Substitutions in a nanobody against PTS lactose/cellobiose transporter subunit IIA

The target is subunit IIA of a PTS lactose/cellobiose transporter from Erysipelotrichaceae, and the starting design is a 116-residue nanobody. All structures and outcomes here are model predictions, untested by experiment.

Target sequence: MNKEECQLIACSVIANAGSAYDCFISAVKEADKGAFEAAENLMKNGDEYLLNAHRAQTDLLNAEMRGEEIPIGILMVHAQDHFMHAMTYKQSAADLIRLYKKMEGVKE

Starting design: QVQLVESGGGLVQPRGSLRLSCAASGFTDDIYVMSWYRQAPGKEREMVSTIDLRDGFTNYSDSVKGRFTISRDNAKNTVYLHMNSLKPEDTAVYYCNAYDARGNPWGQGTQVTVSS

Predicted complex (target, then binder):
């Protein structure tokens, strides 16, 4: 895998993680308004962006397991930070939505 | 749809300076990363610099570190490449690239020529 390919993957991870995070932030905002169907749709959209980022990382892992050198630079480290932040916030967003549902008396 | 327009290229003497601009238009709220790439005749395209538009993180290729600076003006949806201490080896077409989760648009390029 060459340097440009690895850098493009890192940028893709940053962009997809960012979109996922924005979806989760928006889902919590909709739940705060009582718009729980919109909140759940935004959580699903965020999950789709996380899957795209995860697939890009899986492609790197598969290449390394085939014996290819992966030129990891600081941009890829930065990309991983964005991915983990979005993954972590997803759980917090889900918990906040459950709390808003309990406050509104919504079952399930 | 994001559209990118590069400008600021030209002919410059060695050790001179140029500022390239990349103006983004369209649905720009979802752009998370912008990069400069360059391609010299007969060579593979290479990354020059990348900026994360959310937190300002920057990255540079080894060949330009200390000479080039990437910066942003979010109010104008514009990214700049400040090129100092230019060398004949910096002669190339410079391309702007953006990343959003839906696409990876490229600009048309701007020619930078450093006379030897």
């Amino acid at each position: 895998m060459n340097k440009e390919e690895c850098q493009l993957i890192a940028c893709s991870v940053i962009a997809n993680a960012g979109s996922a995070y924005d979806c989760f932030i928006s889902a919590v905002k909709e739940a705060d308004k009582g718009a729980f169907e919109a909140a759940e749709n935004l959580m699903k959209n965020g999950d789709e962006y996380l899957l795209n980022a995860h697939r890009a990382q899986t492609d790197l892992l598969n290449a390394e397991m085939r014996g290819e050198e992966i030129p990891i630079g600081i941009l890829m480290v930065h990309a991983q930070d964005h991915f983990m932040h979005a993954m972590t916030y997803k759980q917090s967003a889900a918990d906040l939505i459950r709390l808003y549902k309990k406050m509104e008396g919504v079952k399930e | 749809q994001v559209q990118l327009v590069e400008s600021g290229g030209g002919l410059v003497q060695p050790r001179g300076s140029l500022r390239l601009s990349c103006a983004a238009s369209g649905f720009t709220d979802d752009i998370y990363v912008m990069s400069w790439y360059r391609q010299a005749p007969g060579k593979e395209r290479e990354m020059v610099s990348t900026i994360d538009l959310r937190d300002g993180f920057t990255n540079y290729s080894d060949s330009v570190k200390g000479r080039f600076t990437i910066s942003r003006d979010n109010a104008k949806n514009t990214v700049y490449l400040h090129m100092n201490s230019l060398k004949p080896e910096d002669t190339a077409v410079y391309y702007c690239n953006a990343y959003d989760a839906r696409g990876n648009p490229w600009g048309q390029g701007t020619q930078v020529t450093v006379s030897s």

Numbering is sequential along each chain, with no antibody scheme applied. The nanobody sits against a helical surface. In CDR1, Tyr32 lies over target Ala15, Gly18 and Ser19 and hydrogen-bonds to Asp22, while Val33 meets Cys11 and Ile14. CDR2 faces target Ile74, Leu75, His78 and His82 and also reaches Asp22. In CDR3, Tyr99 covers target Leu8, Cys11 and Ser12, and Ala101 meets Asn16 and Tyr49. Framework Tyr37 and Arg45 engage target Glu4, and Met47 rests on Gln7.

Variant 1. T50M with D52M ranks far worse than the starting design. Binder Thr50 packs on target Leu75, and Asp52 hydrogen-bonds to His78 and His82. Methionines add bulk and cannot replace those bonds, which may be why no reliable pose emerges.

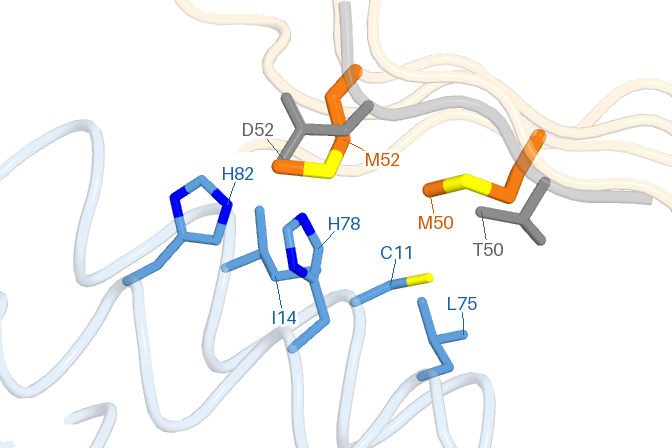
T50M and D52M near target Leu75, His78 and His82, with old side chains gray, new ones orange and target residues blue. In every panel, a dashed line is a polar contact in that particular model; the text goes by what most predictions agree on, which may be fewer bonds.

Variant 2. R54L is predicted to be deleterious. Binder Arg54 forms a salt bridge with target Asp22, whereas leucine offers that carboxylate no partner. The model cannot place this variant confidently, suggesting that the charge pair helps anchor CDR2.

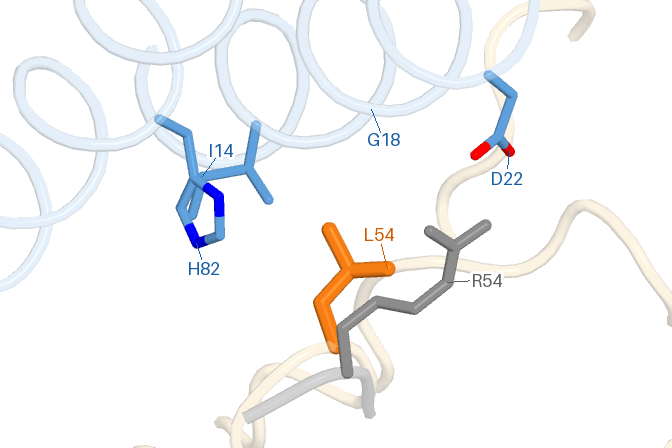
R54L near target Gly18, Asp22 and His82.

Variant 3. Y99F comes out ahead in the prediction and becomes the running best. The ring still packs on target Leu8, Cys11 and Ser12. Elsewhere, binder Ala101 leaves target Asn16 and binder Asp30 approaches the like-charged Asp22, neither of which explains a gain. The largely nonpolar patch may simply prefer a ring without a hydroxyl.

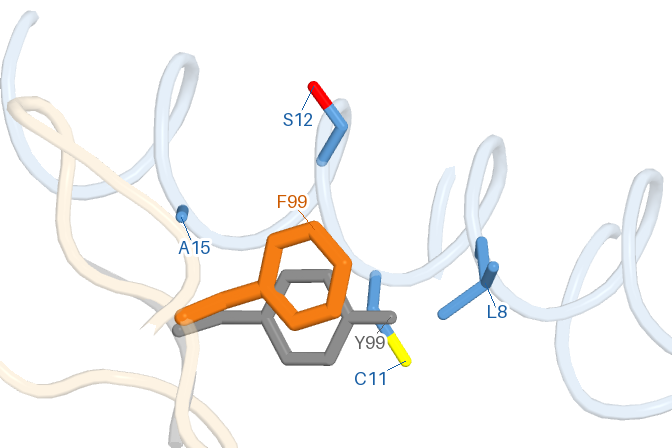
Y99F beside target Leu8, Cys11, Ser12 and Ala15.

Variant 4. With F99L and D100I, predicted affinity decreases sharply. Leucine removes the flat ring covering target Leu8, Cys11 and Ser12, and isoleucine replaces an aspartate that only grazes Ala15. The pose becomes uncertain, and either lost packing or an altered CDR3 shape could be responsible.

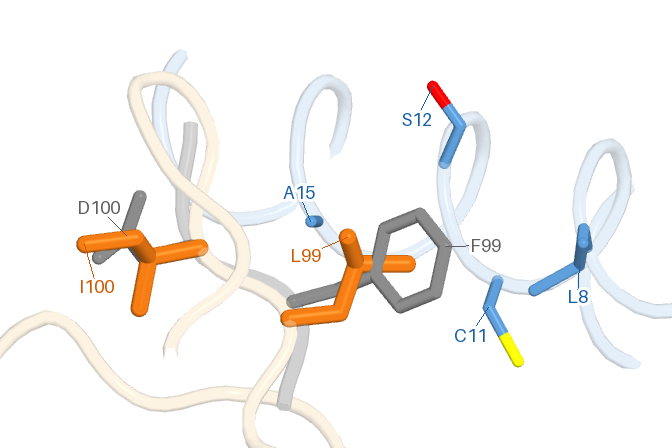
F99L and D100I near target Leu8, Cys11, Ser12 and Ala15.

Variant 5. F99W is predicted to be about neutral. The larger indole keeps the packing on target Leu8, Cys11 and Ser12 and extends to Ala15. The extra reach brings no clear benefit, and Phe99 stays.

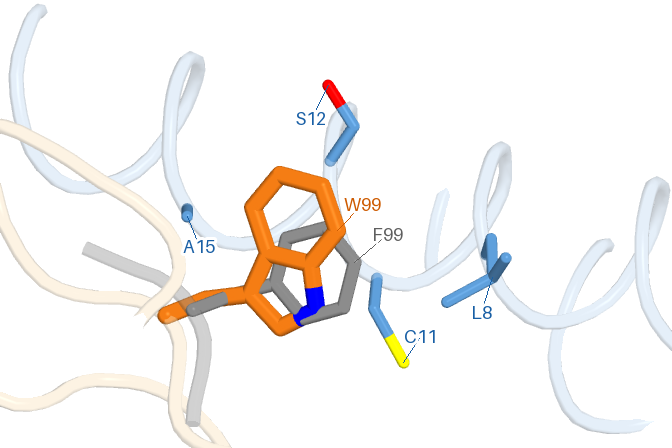
F99W beside target Leu8, Cys11, Ser12 and Ala15.

Variant 6. N59Q with N104W ranks better, and both carry forward. Binder Asn59 only brushes target Ile74 and Leu75, while the longer Gln59 packs on Ile74 and hydrogen-bonds to Gln7. Trp104 remains peripheral, skimming target Leu8 and Ser12. Binder Thr50 also gains a bond to Gln7, and Ala101 returns to Asn16, adding a backbone hydrogen bond. The glutamine's reach is a plausible cause, but neither substitution is tested alone.

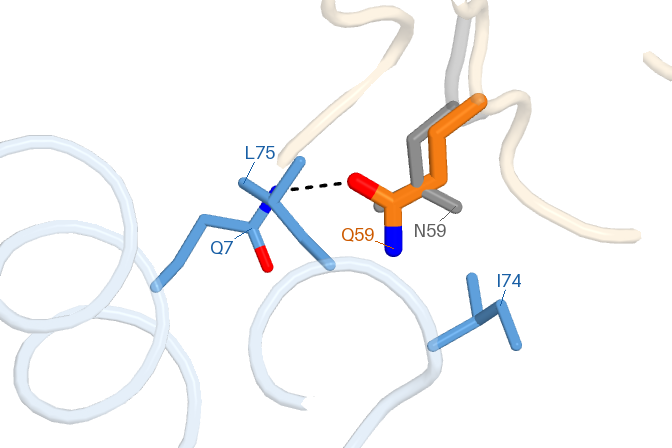
N59Q near target Gln7, Ile74 and Leu75.

Variant 7. F99W, now alongside Gln59 and Trp104, falls far behind in the prediction. The indole covers the same target residues as Phe99, but binder Thr50 and Gln59 lose their hydrogen bonds to target Gln7, and Asp55 loses one to His82. In this background, the larger ring may shift how the nanobody sits.

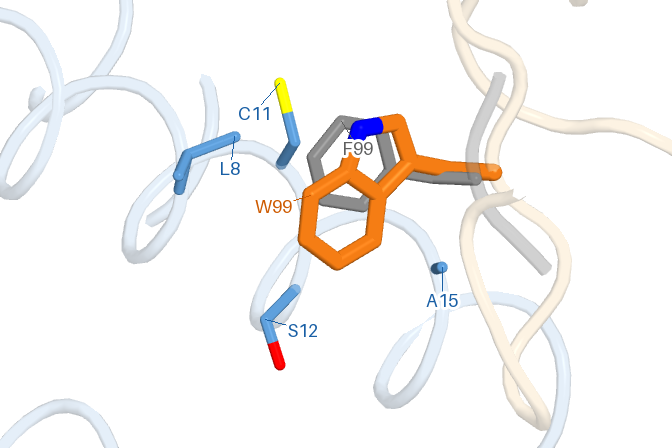
F99W with target Leu8, Cys11, Ser12 and Ala15.

Variant 8. Y32V with T50S is predicted to be strongly deleterious. In the running best, Tyr32 hydrogen-bonds to target Ser19 and Asp22, whereas valine only packs on Ile14 and Ala15. Ser50 loses the bond to Gln7 and most contact with Leu75. Binder Phe57 also leaves target Ile74 and Leu75, and Asp55 loses its bond to His78. New contacts from binder Tyr37, Met47 and Arg54 apparently do not compensate.

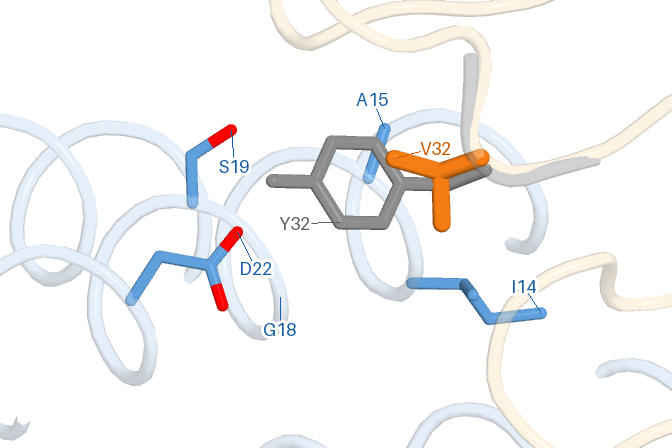
Y32V near target Ala15, Gly18, Ser19 and Asp22.

Variant 9. Combining M34Y and F99Y ranks much worse. Position 34 has no steady target contact with either side chain. Tyr99 keeps target Leu8 and Cys11 but loses Ser12, while the bonds from binder Tyr32 to Ser19 and from Thr50 to Gln7 disappear. Both the returning hydroxyl and extra bulk within the nanobody could contribute.

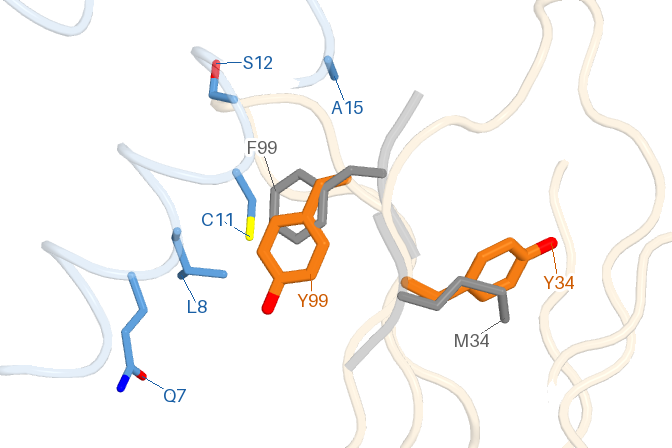
M34Y and F99Y with target Gln7, Leu8, Cys11 and Ser12.

Variant 10. Predicted affinity decreases steeply with D52N and D55M. Both binder aspartates hydrogen-bond to target His78 and His82 in the running best. The substitutions remove their negative charges, and no dependable pose is found, suggesting that the histidines favor carboxylate partners.

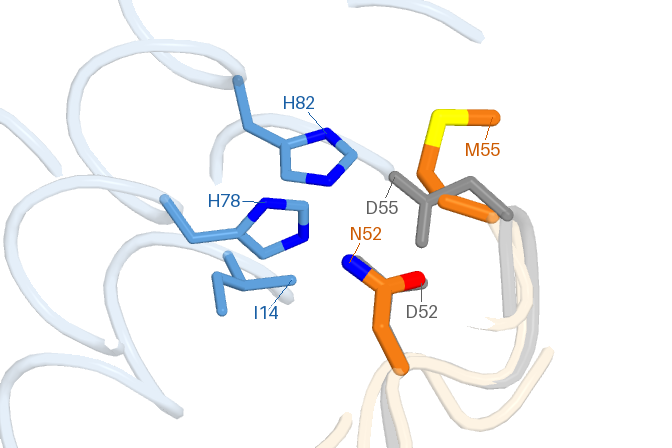
D52N and D55M near target His78 and His82, with the variant laid onto the earlier design's pose.

Variant 11. D52Y with D100N comes out far behind in the prediction. A bulky ring replaces the compact carboxylate bonded to target His78 and His82, while position 100, in slight contact with Ala15, loses its charge. The binding mode is unresolved. Position 52 is the likelier cause, though it is not isolated.

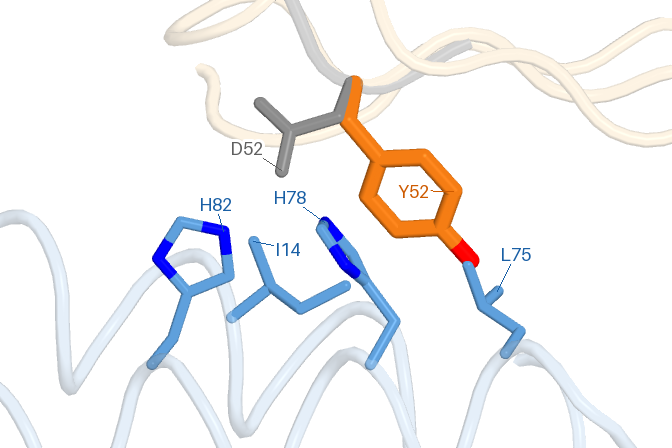
D52Y near target Leu75, His78 and His82, with the variant laid onto the earlier design's pose.

Variant 12. The pair D55N and F57S ranks far worse. Asparagine neutralizes a partner of target His78 and His82, and serine removes the ring lying on Ile74, Leu75 and His78. The model settles on no clear pose, perhaps because polar and nonpolar contacts weaken together.

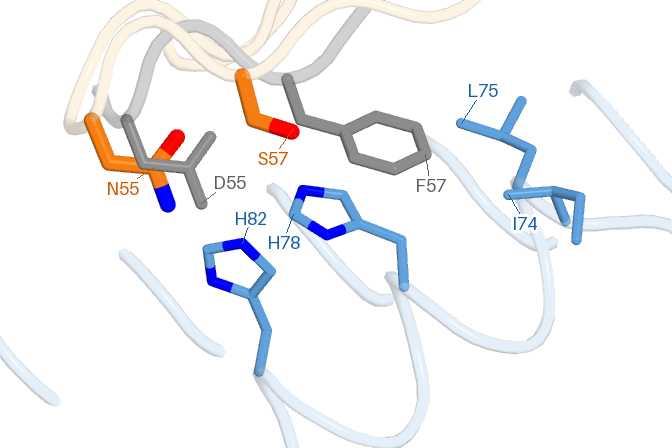
D55N and F57S near target Ile74, Leu75, His78 and His82.

Variant 13. D30E with D55E is predicted to be highly deleterious. Glu30 stays near the like-charged target Asp22. Glu55 packs on His82 but no longer hydrogen-bonds to either histidine, so length seems to matter even with charge preserved. Binder Thr50 and Gln59 also lose their bonds to target Gln7, and Gln59 leaves Ile74.

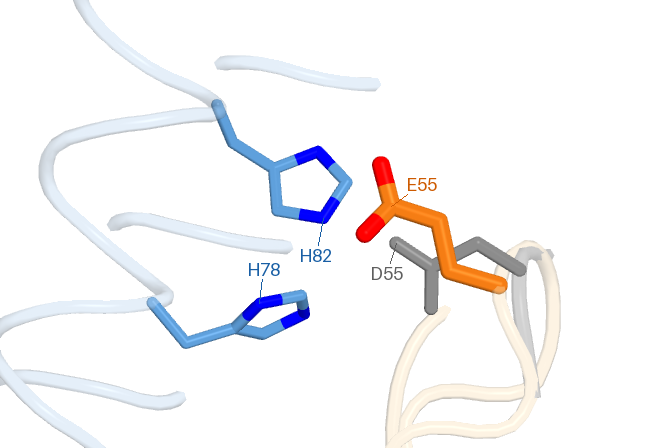
D55E beside target His78 and His82.

Variant 14. For D30K with F57I, predicted affinity decreases greatly. Lysine should in principle relieve repulsion from target Asp22, but branched isoleucine may not reproduce the ring's packing across Ile74, Leu75 and His78. With no trustworthy pose, the two effects cannot be separated.

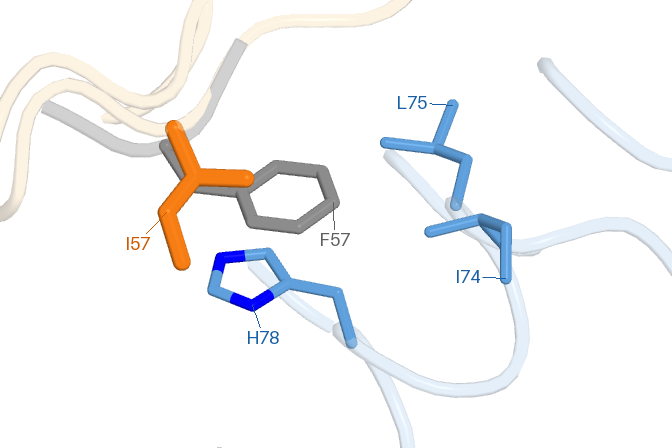
F57I near target Ile74, Leu75 and His78.

Variant 15. R54K ranks much worse. Lysine keeps the positive charge but only grazes target Asp22, losing the salt bridge. Binder Thr50, Asp55 and Phe57 also lose contacts with target Gln7, His78 and Leu75, respectively. Together with R54L, this suggests a need for arginine's reach and broad guanidinium group.

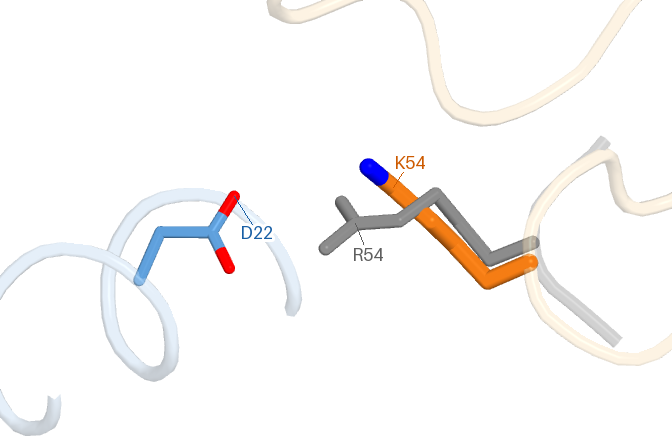
R54K beside target Asp22.

Variant 16. F99W with G103D is predicted to be beneficial, giving a new running best. Trp99 covers target Leu8, Cys11 and Ser12 as Phe99 does, and binder Ala101 loses its backbone bond to Asn16. Only G103D distinguishes this from variant 7, so it accounts for the recovery with Trp99 present. Contacts do not explain why, since neither Gly103 nor Asp103 steadily touches the target. Replacing glycine may restrain CDR3.

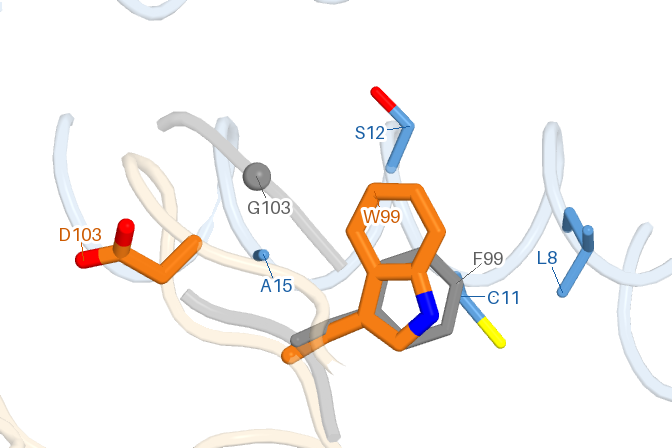
F99W and G103D with target Leu8, Cys11, Ser12 and Ala15.

Variant 17. W99Y lands far behind in the prediction. Tyrosine again holds target Leu8 and Cys11 but misses Ser12. Binder Met47 and Thr50 lose their contacts with target Gln7, and Trp106 leaves Leu8, although Ala101 gains Ala15. This supports the inference that a hydroxyl at the ring's tip suits this patch poorly.

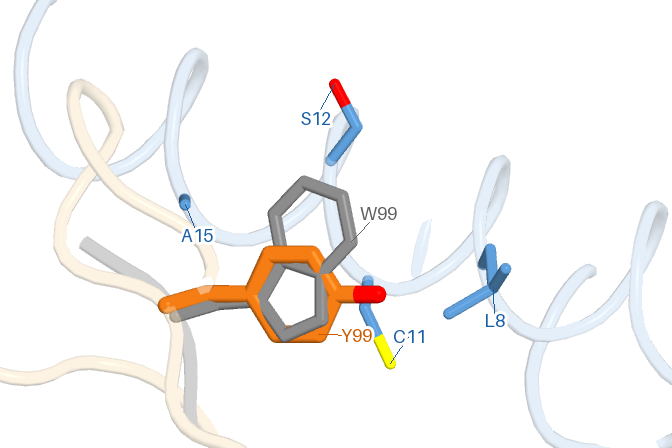
W99Y beside target Leu8, Cys11, Ser12 and Ala15.

Variant 18. D52N with F57N ranks far worse. Neutral amides replace both the carboxylate bonded to target His78 and His82 and the ring covering Ile74, Leu75 and His78. No convincing pose results, as with the other variants at these positions.

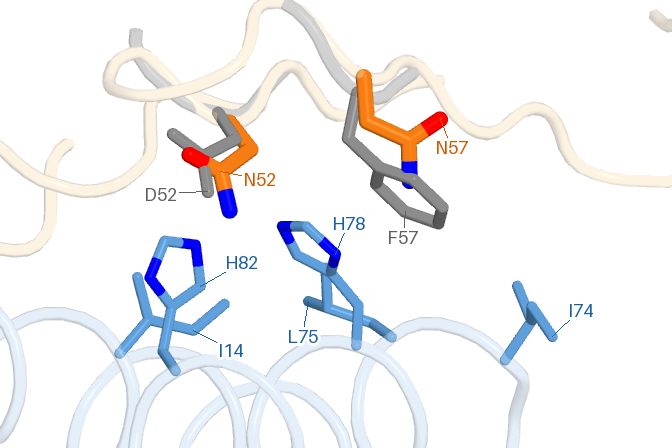
D52N and F57N near target Ile74, Leu75, His78 and His82, with the variant laid onto the earlier design's pose.

The overall best is variant 16, which carries N59Q, Y99W, G103D and N104W relative to the start. It ranks far better than the starting design, and its interface is predicted with confidence.

Final design: QVQLVESGGGLVQPRGSLRLSCAASGFTDDIYVMSWYRQAPGKEREMVSTIDLRDGFTQYSDSVKGRFTISRDNAKNTVYLHMNSLKPEDTAVYYCNAWDARDWPWGQGTQVTVSS

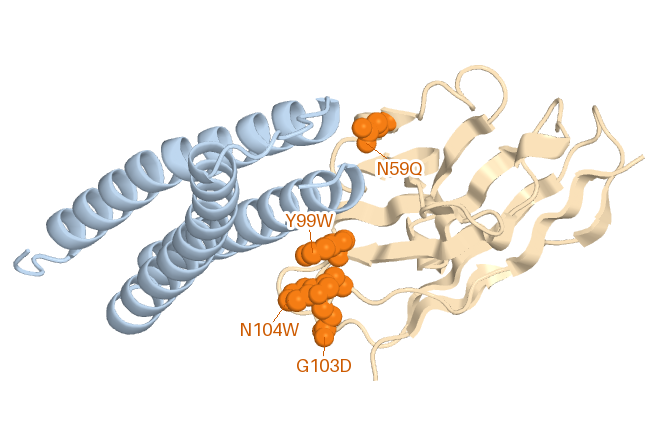
The whole final complex, with the target pale blue, the binder pale orange and side chains that differ from the start as orange spheres.

For this target, the predictions favor a CDR2 with Arg54 paired to target Asp22, short carboxylates at 52 and 55 facing His78 and His82, and Phe57 across Ile74 and Leu75. Binder Thr50 and Gln59 supply hydrogen bonds to target Gln7, and Tyr32 combines packing with bonds to Ser19 and Asp22. Apart from Arg54, these preferences rest on paired substitutions. The framework contacts from Tyr37 and Arg45 to target Glu4 are present in the final design but are never varied.

Over target Leu8, Cys11 and Ser12, the predictions favor an aromatic side chain without a hydroxyl at binder position 99: phenylalanine, or tryptophan accompanied by Asp103 when Gln59 and Trp104 are present. They argue against tyrosine there, against variants that neutralize or lengthen the histidine-facing aspartates or remove the rings at 32 and 57, and against even lysine in place of Arg54.